# Swapping residues in an antibody Fv against an E. coli adhesin regulator

The target is an adhesin biosynthesis transcription regulatory family protein from Escherichia coli.

Target sequence (residues cited without a prefix): MVYNEIKTLPWDYYDRAGSMSHEHFMFLISLSAINSKKVIHALEGYFVHGLSRKEICMQYDISQGYLSISLRKIKKVNHAISNLVHFYIKASCKDVDNLT

Starting Fv (heavy chain H: and light chain L:, each numbered sequentially): VH: DVQLQESGPSLVKPSQTLSLTCSVTGDSIGSYTWSWIRKFPGNRLEYMGYVRINGSAYYNPSLKSRISITRDTSKNQYYLDLNSVTTEDTATYYCANGVLVYWGQGTLVTVSA VL: DIVLTQSPATLSVTPGNSVSLSCRASQSIDDVLHWYQQKSHESPRLLIKAASKRLSGIPSRFSGSGSGTDFTLSINSVETEDFGMYFCQQFYTSLYTFGGGTKLEIK

Here is the predicted structure of the unmutated complex.
């Protein structure tokens, strides 16, 4: 291989239930068009609390279809941000710990 | 339908660890979240925490230094360990699913010398 | 912590009469509140989810209302089987909290 291997999280790591901190989730909400308090609570139940989709639909009284649409909105925002990270982080900062 | 059953000792001495088991029937525990709740004398209910689908747990901050909630999906059981108990931990302990719809019958645990 | 204050602490009622139980939150919790019934020597039973949504199998004499900080559980024409404790519970944050309860007893 011409390039060094780069170990990263799977591209869908933060798509999983319970994958986010509250702070991470709230930043994504702030960048989304989602304004419904009910939907925001349901999405937090999924991304932060790690409830199953069935548990969320029961607890927050939201349909499976509406939940699916809402989850996708947050996943898209997070993926877009993940794709922008390289514009803000210099590669030259790596390996400082290896220099004495 | 889902049924939950608490088991463990009814009497624990101060400074020991309170250990309870919740046995679940009617569904696989690996697909859902699972909670522990306790009811003190005087009818005050306290949410203790839950174990997530991925096996990690959330704990009530007031208990965080003393509590552990774990599971064994092969036995369809999940567990409460509460360390360094005092008489103030005397309560009826309930297991429940993560959305608090299905509850066990409760088990009274007395902490007494 | 979100504190839920239930009132009255005890409510004495003659069967057939209607009652209302109050739950007040220390901050706005939208409609993110459940109501439970607990009879003696039983575990809690969920009656109303999300402030107003009655669960399947719960008698229509039970209803819930409110949002924000003030919530009410109403029981129209109380029956003898309704006596016991009633708790509200918020799920607005990861740390669920319960109200202190209202004891519904026969007058």
């Amino acid at each position: 291989m011409v390039y060094n291997e780069i170990k990263t999280l799977p591209w869908d790591y933060y798509d999983r239930a319970g994958s986010m901190s509250h702070e991470h989730f709230m930043f994504l909400i702030s960048l989304s068009a989602i304004n419904s308090k009910k939907v925001i609570h349901a999405l937090e139940g999924y991304f932060v609390h790690g409830l199953s989709r069935k548990e969320i639909c029961m607890q927050y009284d939201i349909s499976q279809g509406y939940l699916s649409i809402s989850l996708r909105k947050i996943k898209k925002v997070n993926h877009a941000i993940s794709n922008l990270v390289h514009f803000y982080i210099k590669a030259s900062c790596k390996d400082v710990d290896n220099l004495t | 339908d889902v049924q939950l059953q608490e088991s463990g000792p009814s009497l624990v001495k101060p400074s020991q660890t309170l250990s309870l088991t919740c046995s679940v029937t009617g569904d696989s525990i690996g697909s859902y979240t699972w909670s522990w709740i306790r009811k003190f004398p005087g009818n005050r209910l306290e949410y203790m925490g839950y174990v997530r689908i991925n096996g990690s747990a959330y704990y009530n901050p007031s208990l965080k230094s003393r509590i552990s909630i774990t599971r064994d999906t092969s036995k369809n059981q999940y567990y409460l360990d509460l360390n360094s108990v005092t008489t103030e931990d005397t309560a009826t302990y309930y297991c429940a699913n993560g959305v608090l719809v299905y509850w066990g019958q409760g088990t009274l645990v007395t902490v007494s010398a | 912590d979100i504190v839920l204050t239930q009132s009255p602490a005890t409510l004495s009622v003659t069967p057939g009469n209607s009652v209302s139980l109050s739950c007040r939150a220390s901050q706005s919790i939208d409609d993110v509140l459940h109501w439970y019934q607990q009879k003696s020597h039983e575990s809690p039973r969920l009656l109303i989810k999300a402030a107003s949504k009655r669960l399947s199998g719960i008698p229509s004499r039970f209803s819930g209302s409110g949002s924000g900080t003030d919530f009410t559980l109403s029981i129209n024409s109380v029956e003898t089987e309704d006596f016991g404790m009633y708790f509200c519970q918020q799920f607005y944050t990861s740390l669920y909290t319960f109200g202190g309860g209202t004891k519904l007893e026969i007058k």

All structures and outcomes here are computed predictions, not experimental measurements.

## Design 1: H:S31Q, H:I53M, H:V99L and L:D30E

In complex with the target, this variant is predicted to bind less favorably than the running best, the starting Fv. Originally, H:Ser31 grazes Ser52 and H:Ile53 rests against it. H:Val99 in CDR-H3 nestles against helical Glu55, Met58 and Gln59, while L:Asp30 forms a salt bridge with Lys37 and a hydrogen bond with His41. Every swap lengthens a side chain, so crowding is plausible, but the variant's pose is too uncertain to identify a culprit.

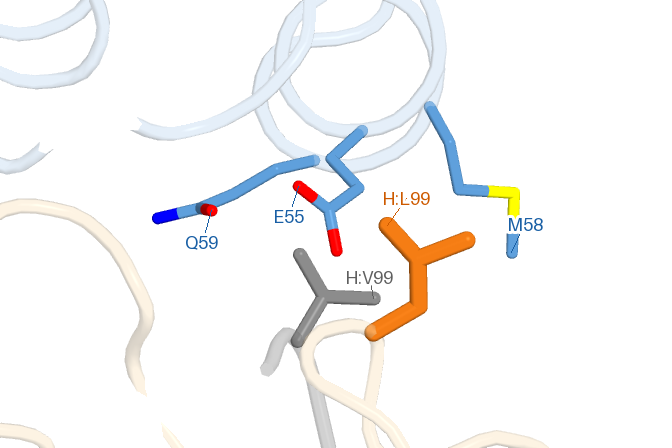
H:V99L beside Glu55, Met58 and Gln59, with the old side chain gray, the new one orange and target residues blue. Dashes in these pictures mark polar contacts in a single prediction; the description keeps to bonds found in a majority of the models.

## Design 2: H:S31D and L:A50D

With these swaps, the binder is predicted to bind much less readily. H:Ser31 and L:Ala50, in CDR-L2, only brush Ser52 and Gln59, respectively. Both swaps add negative charge near a surface that carries Glu55 and Asp61. Repulsion or the cost of burying a carboxylate could be responsible, though no reliable pose emerges to check this.

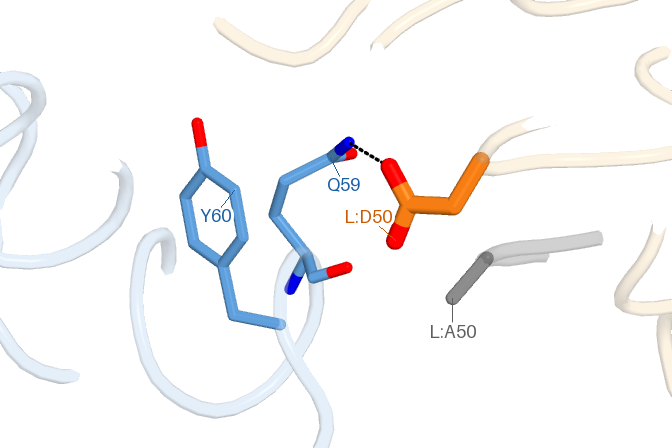
L:A50D near Gln59 and Tyr60.

## Design 3: L:V32L

The L:V32L variant, set against the running best, is predicted to be a stronger binder. In CDR-L1, L:Val32 lies against His41 alone. Leucine keeps that contact and also reaches Tyr60, probably covering more of these two rings with nonpolar surface. This variant becomes the running best.

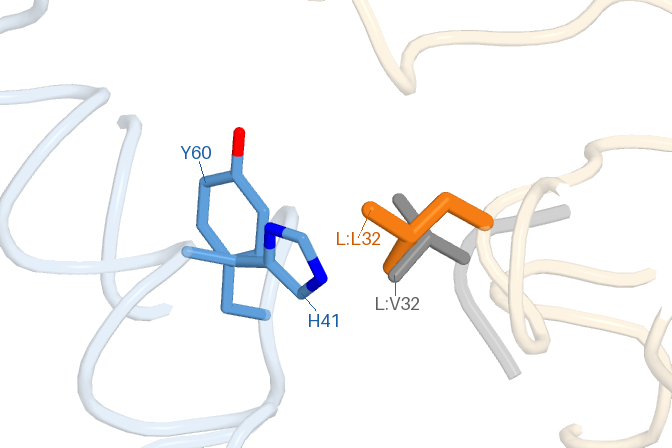
L:V32L with His41 and Tyr60.

## Design 4: L:D30S and L:F91W

This variant is expected to associate far less readily than the running best. Serine cannot reproduce the salt bridge from L:Asp30 to Lys37. In CDR-L3, tryptophan may be too bulky for the place where L:Phe91 meets Gln59 and Tyr60. The model cannot place the variant dependably, and either swap could account for the loss.

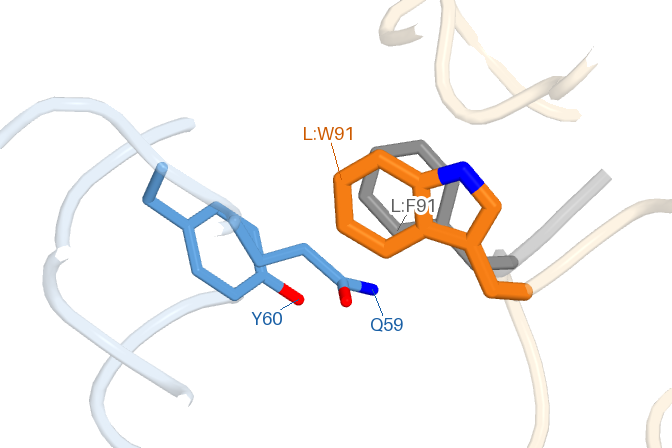
L:F91W beside Gln59 and Tyr60.

## Design 5: H:R52Y

Under H:R52Y, the modelled interaction is strongly disfavored. H:Arg52 in CDR-H2 hydrogen-bonds to the backbone of His49, whereas tyrosine merely leans on that residue. H:Thr33 and H:Tyr50 gain hydrogen bonds to His49, and H:Ile53 shifts from Ser52 to Ala17, but H:Tyr32 loses Glu55 and L:Asp30 loses its bond to His41. The rigid ring seems to unsettle both chains in a way the new contacts do not repay.

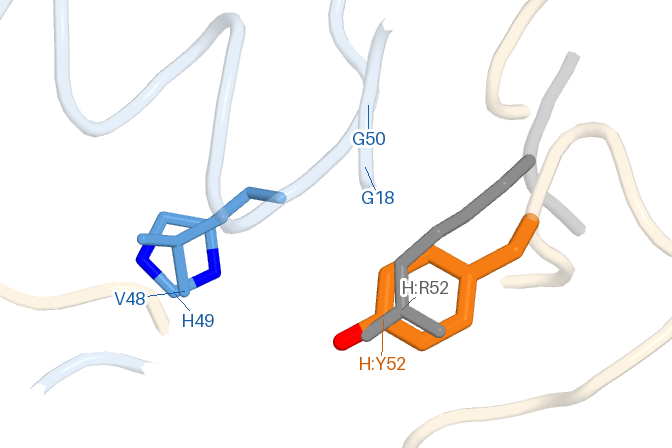
H:R52Y among Gly18, Val48, His49 and Gly50.

## Design 6: H:T33S, L:F91L, L:Y92Q and L:Y96S

After these swaps, the binder is expected to bind far more loosely. In the running best, H:Thr33 touches Leu51 and hydrogen-bonds to Glu55. L:Phe91 covers Gln59 and Tyr60, L:Tyr92 meets His41, and L:Tyr96 skims Gln59. Removing three aromatic rings from CDR-L3 may strip away much of its contact surface, but with no trustworthy pose this remains a guess.

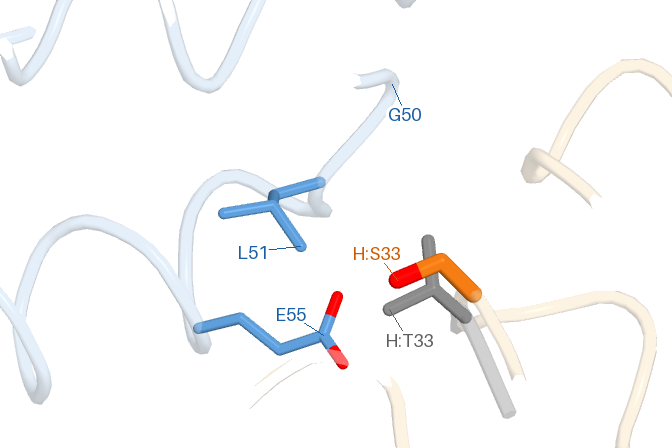
H:T33S near Gly50, Leu51 and Glu55.

## Design 7: L:L32Q

The L:L32Q variant is computed to bind the target less favorably than the running best. Glutamine reaches His41 and Tyr60 just as leucine does, so the contacts alone do not explain the drop. A polar amide probably pays more to shed its water beside these rings. Taken with valine, this suggests the position needs both reach and nonpolar character.

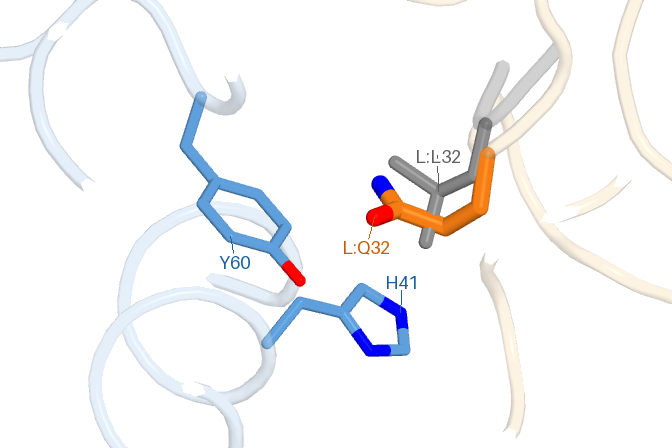
L:L32Q with His41 and Tyr60.

## Design 8: H:S31N, H:Y32R, H:Y50T and L:F91L

So altered, the binder is predicted to bind much less readily. H:Ser31 has only a glancing contact with Ser52, but the other swaps remove well-engaged rings: H:Tyr32 on Lys54 and Glu55, H:Tyr50 on His49 with a hydrogen bond to its backbone, and L:Phe91 on Gln59 and Tyr60. Losing them is a plausible cause, although the new arrangement is unresolved.

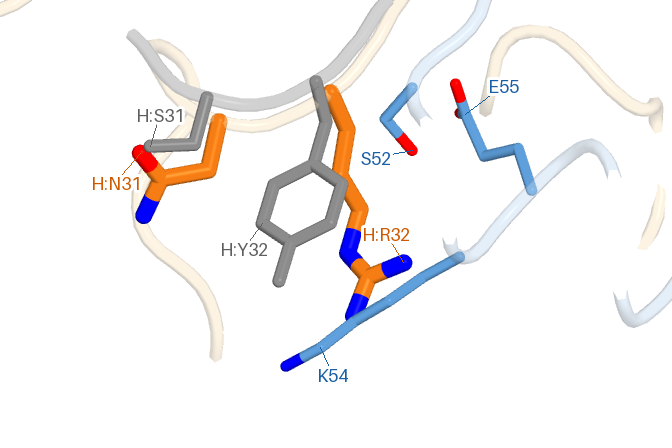
H:Y32R and H:S31N near Ser52, Lys54 and Glu55.

## Design 9: H:S31N and H:T33A

Set against the running best, this variant is a stronger predicted binder. H:Asn31 grazes Ser52 as serine did. H:Ala33 gives up threonine's Leu51 contact and side-chain hydrogen bond to Glu55, yet keeps the backbone bond to Glu55. Meanwhile H:Arg52 settles against Gly50, and H:Ile53 gains a backbone-to-backbone hydrogen bond with it.

A smaller side chain may let CDR-H2 approach this target loop, though the two swaps cannot be credited separately. Both carry forward.

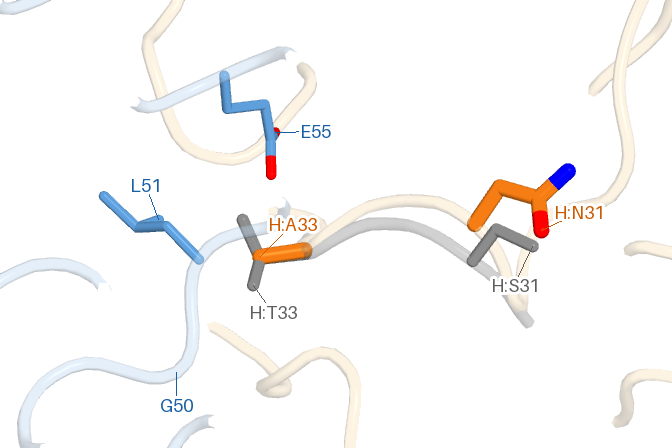
H:T33A and H:S31N with Gly50, Leu51 and Glu55.

## Design 10: H:I53L

The H:I53L variant is expected to associate about as readily as the running best. Leucine keeps the Ser52 contact and the backbone bond to Gly50, while trading side-chain contact with Gly50 for Ala17. H:Asn31 also gains a backbone hydrogen bond to Ser52. The two nonpolar isomers appear interchangeable here, and the running best stands.

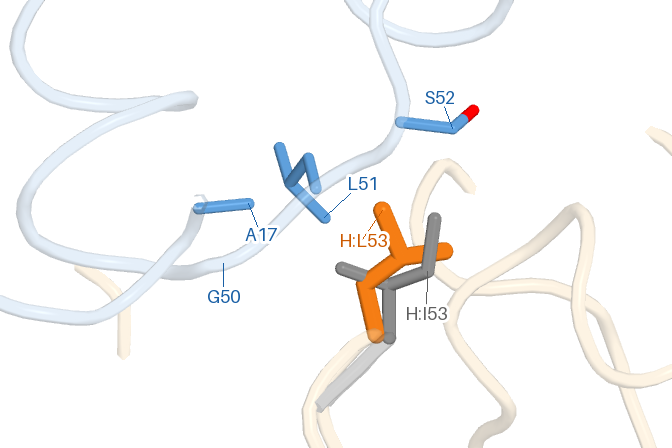
H:I53L among Ala17, Gly50, Leu51 and Ser52.

## Design 11: H:R52K, H:I53L, L:K53T and L:S94E

Under these swaps, the modelled interaction is essentially unaffected. H:Lys52 retains arginine's contacts with His49 and Gly50 and adds a hydrogen bond to the Val48 backbone. H:Leu53 again reaches Ala17, and H:Asn54 bonds to the Gly18 backbone.

However, L:Thr53 forfeits lysine's salt bridge with Asp61, and H:Val99 loses Met58. L:Glu94 touches His49 as serine did. Gains and losses may cancel, and none of the swaps is kept.

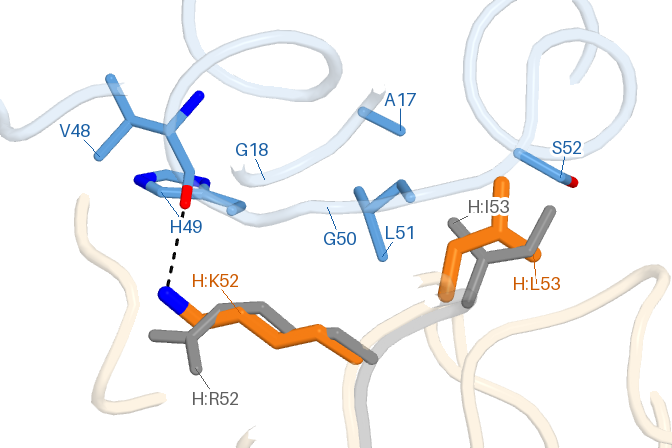
H:I53L and H:R52K near Ala17, Gly18 and the stretch from Val48 to Ser52.

## Design 12: L:S94Q

After L:S94Q, the binder is predicted to bind more tightly. Serine and glutamine at this CDR-L3 position both contact His49, so no new partner explains the gain. The longer, neutral side chain may simply fit the histidine better. The swap joins the running best.

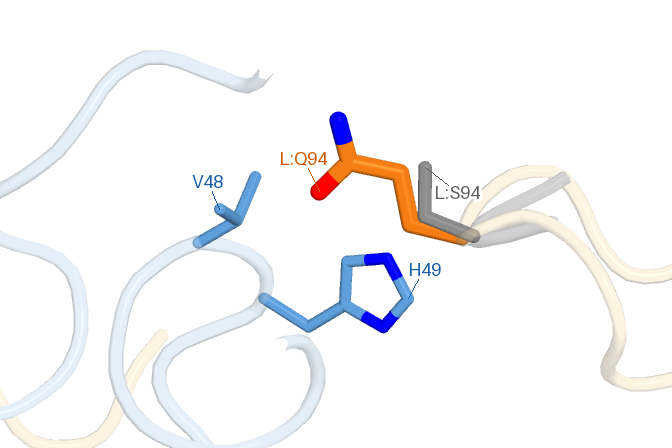
L:S94Q beside Val48 and His49.

## Design 13: H:R52K, H:I53L, H:Y58V and L:D31A

In complex with the target, this variant is predicted to bind more favorably than the running best. H:Lys52 again bonds to the Val48 backbone, and H:Leu53 reaches Ala17. H:Asn31 gains its backbone bond to Ser52, and L:Gln94 now touches Leu51. Neither H:58 nor L:31 holds a lasting target contact before or after.

Unlike design 11, this one retains L:Lys53, which may let the CDR-H2 gains show. Indirect effects of the other two swaps are also possible. All four carry forward.

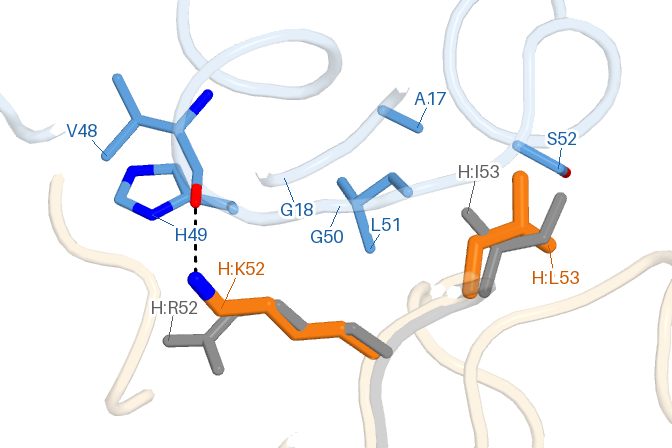
H:R52K and H:I53L near Ala17, Gly18 and the stretch from Val48 to Ser52.

## Design 14: H:Y32R and L:F91R

Carrying these arginines, the binder is predicted to bind much less readily. H:Arg32 keeps tyrosine's contact with Glu55 but loses Lys54, whose positive charge may repel it. L:Arg91 hydrogen-bonds to Gln59 but no longer touches Tyr60. Three other links vanish: H:Asn31 to Ser52, H:Ala33 to Leu51 (a contact the running best has regained), and H:Asn97 to Glu55. The new hydrogen bond seems poor compensation for two rings.

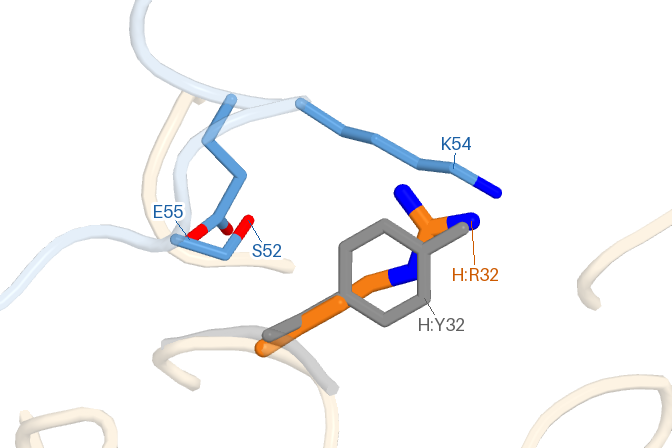
H:Y32R beside Ser52, Lys54 and Glu55.

## Design 15: H:A33P

The H:A33P variant, set against the running best, is a far weaker predicted binder. Proline touches Gly50 and Leu51, but it has no backbone NH to donate, and alanine's hydrogen bond to Glu55 disappears. H:Tyr32 slides from Lys54 and Glu55 to Ser52, and H:Asn31 loses its bond to Ser52. New contacts from H:Tyr50 to His49 and L:His34 to Gln59 apparently cannot offset this disturbance of CDR-H1.

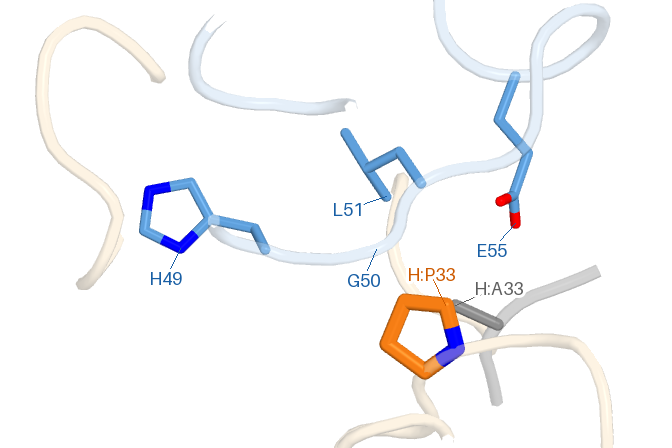
H:A33P among His49, Gly50, Leu51 and Glu55.

## Design 16: H:A33I and L:Q94T

This variant is expected to associate less readily than the running best. H:Ile33 touches His49, Gly50 and Leu51, yet loses the backbone bond to Glu55 despite having an NH, perhaps because its bulk displaces the loop. H:Tyr32 and H:Asn31 lose the same contacts as with proline. L:Thr94 keeps His49 but lets go of Leu51, while L:Tyr96 picks up His49. Either swap may contribute, and neither is kept.

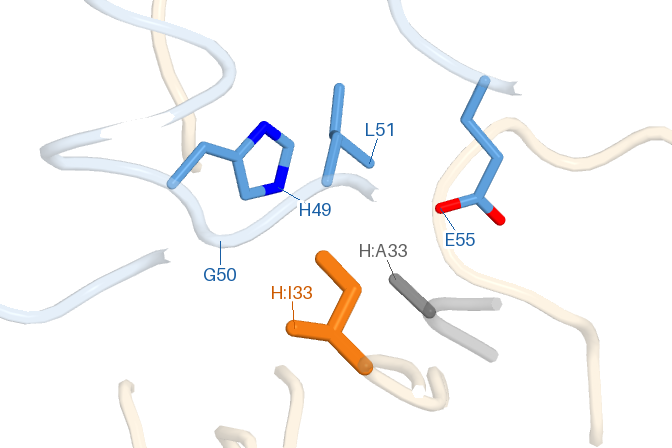
H:A33I among His49, Gly50, Leu51 and Glu55.

## The overall best

Design 13 is the best of the series, with a confidently modelled interface and far better predicted binding than the starting Fv. It carries H:S31N, H:T33A, H:R52K, H:I53L, H:Y58V, L:D31A, L:V32L and L:S94Q.

Its sequence: VH: DVQLQESGPSLVKPSQTLSLTCSVTGDSIGNYAWSWIRKFPGNRLEYMGYVKLNGSAVYNPSLKSRISITRDTSKNQYYLDLNSVTTEDTATYYCANGVLVYWGQGTLVTVSA VL: DIVLTQSPATLSVTPGNSVSLSCRASQSIDALLHWYQQKSHESPRLLIKAASKRLSGIPSRFSGSGSGTDFTLSINSVETEDFGMYFCQQFYTQLYTFGGGTKLEIK

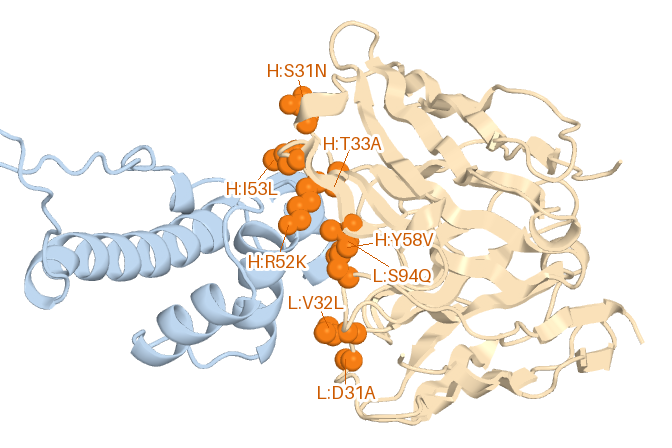
The whole final complex, with the target pale blue, the binder pale orange and side chains that differ from the start as orange spheres.

## What this target wants from a binder

On the heavy chain, the predictions favor a close approach to the stretch from Val48 to Glu55. Glu55 takes hydrogen bonds from H:Asn97 and the backbones of H:Ala33 and H:Gly98, and H:33 does best small, with a free NH. H:52 suits a flexible, positive side chain that can reach backbone carbonyls, and H:53 accepts leucine or isoleucine. H:Val99 and H:Val101 supply nonpolar contact with Met58.

On the light chain, they favor leucine at L:32 beside His41, and glutamine at L:94 against His49 and Leu51. The best model also pairs L:Asp30 with Lys37, and L:Lys49 and L:Lys53 with Asp61. It retains the rings of H:Tyr32, H:Tyr50, L:Phe91 and L:Tyr92, although the evidence for keeping these rings and charges comes only from combined swaps or modelled contacts.

The predictions argue against proline at H:33, tyrosine at H:52 and glutamine at L:32. Less certainly, they disfavor a bulky side chain at H:33, added acids at H:31 and L:50, and any of the tested replacements for L:Phe91.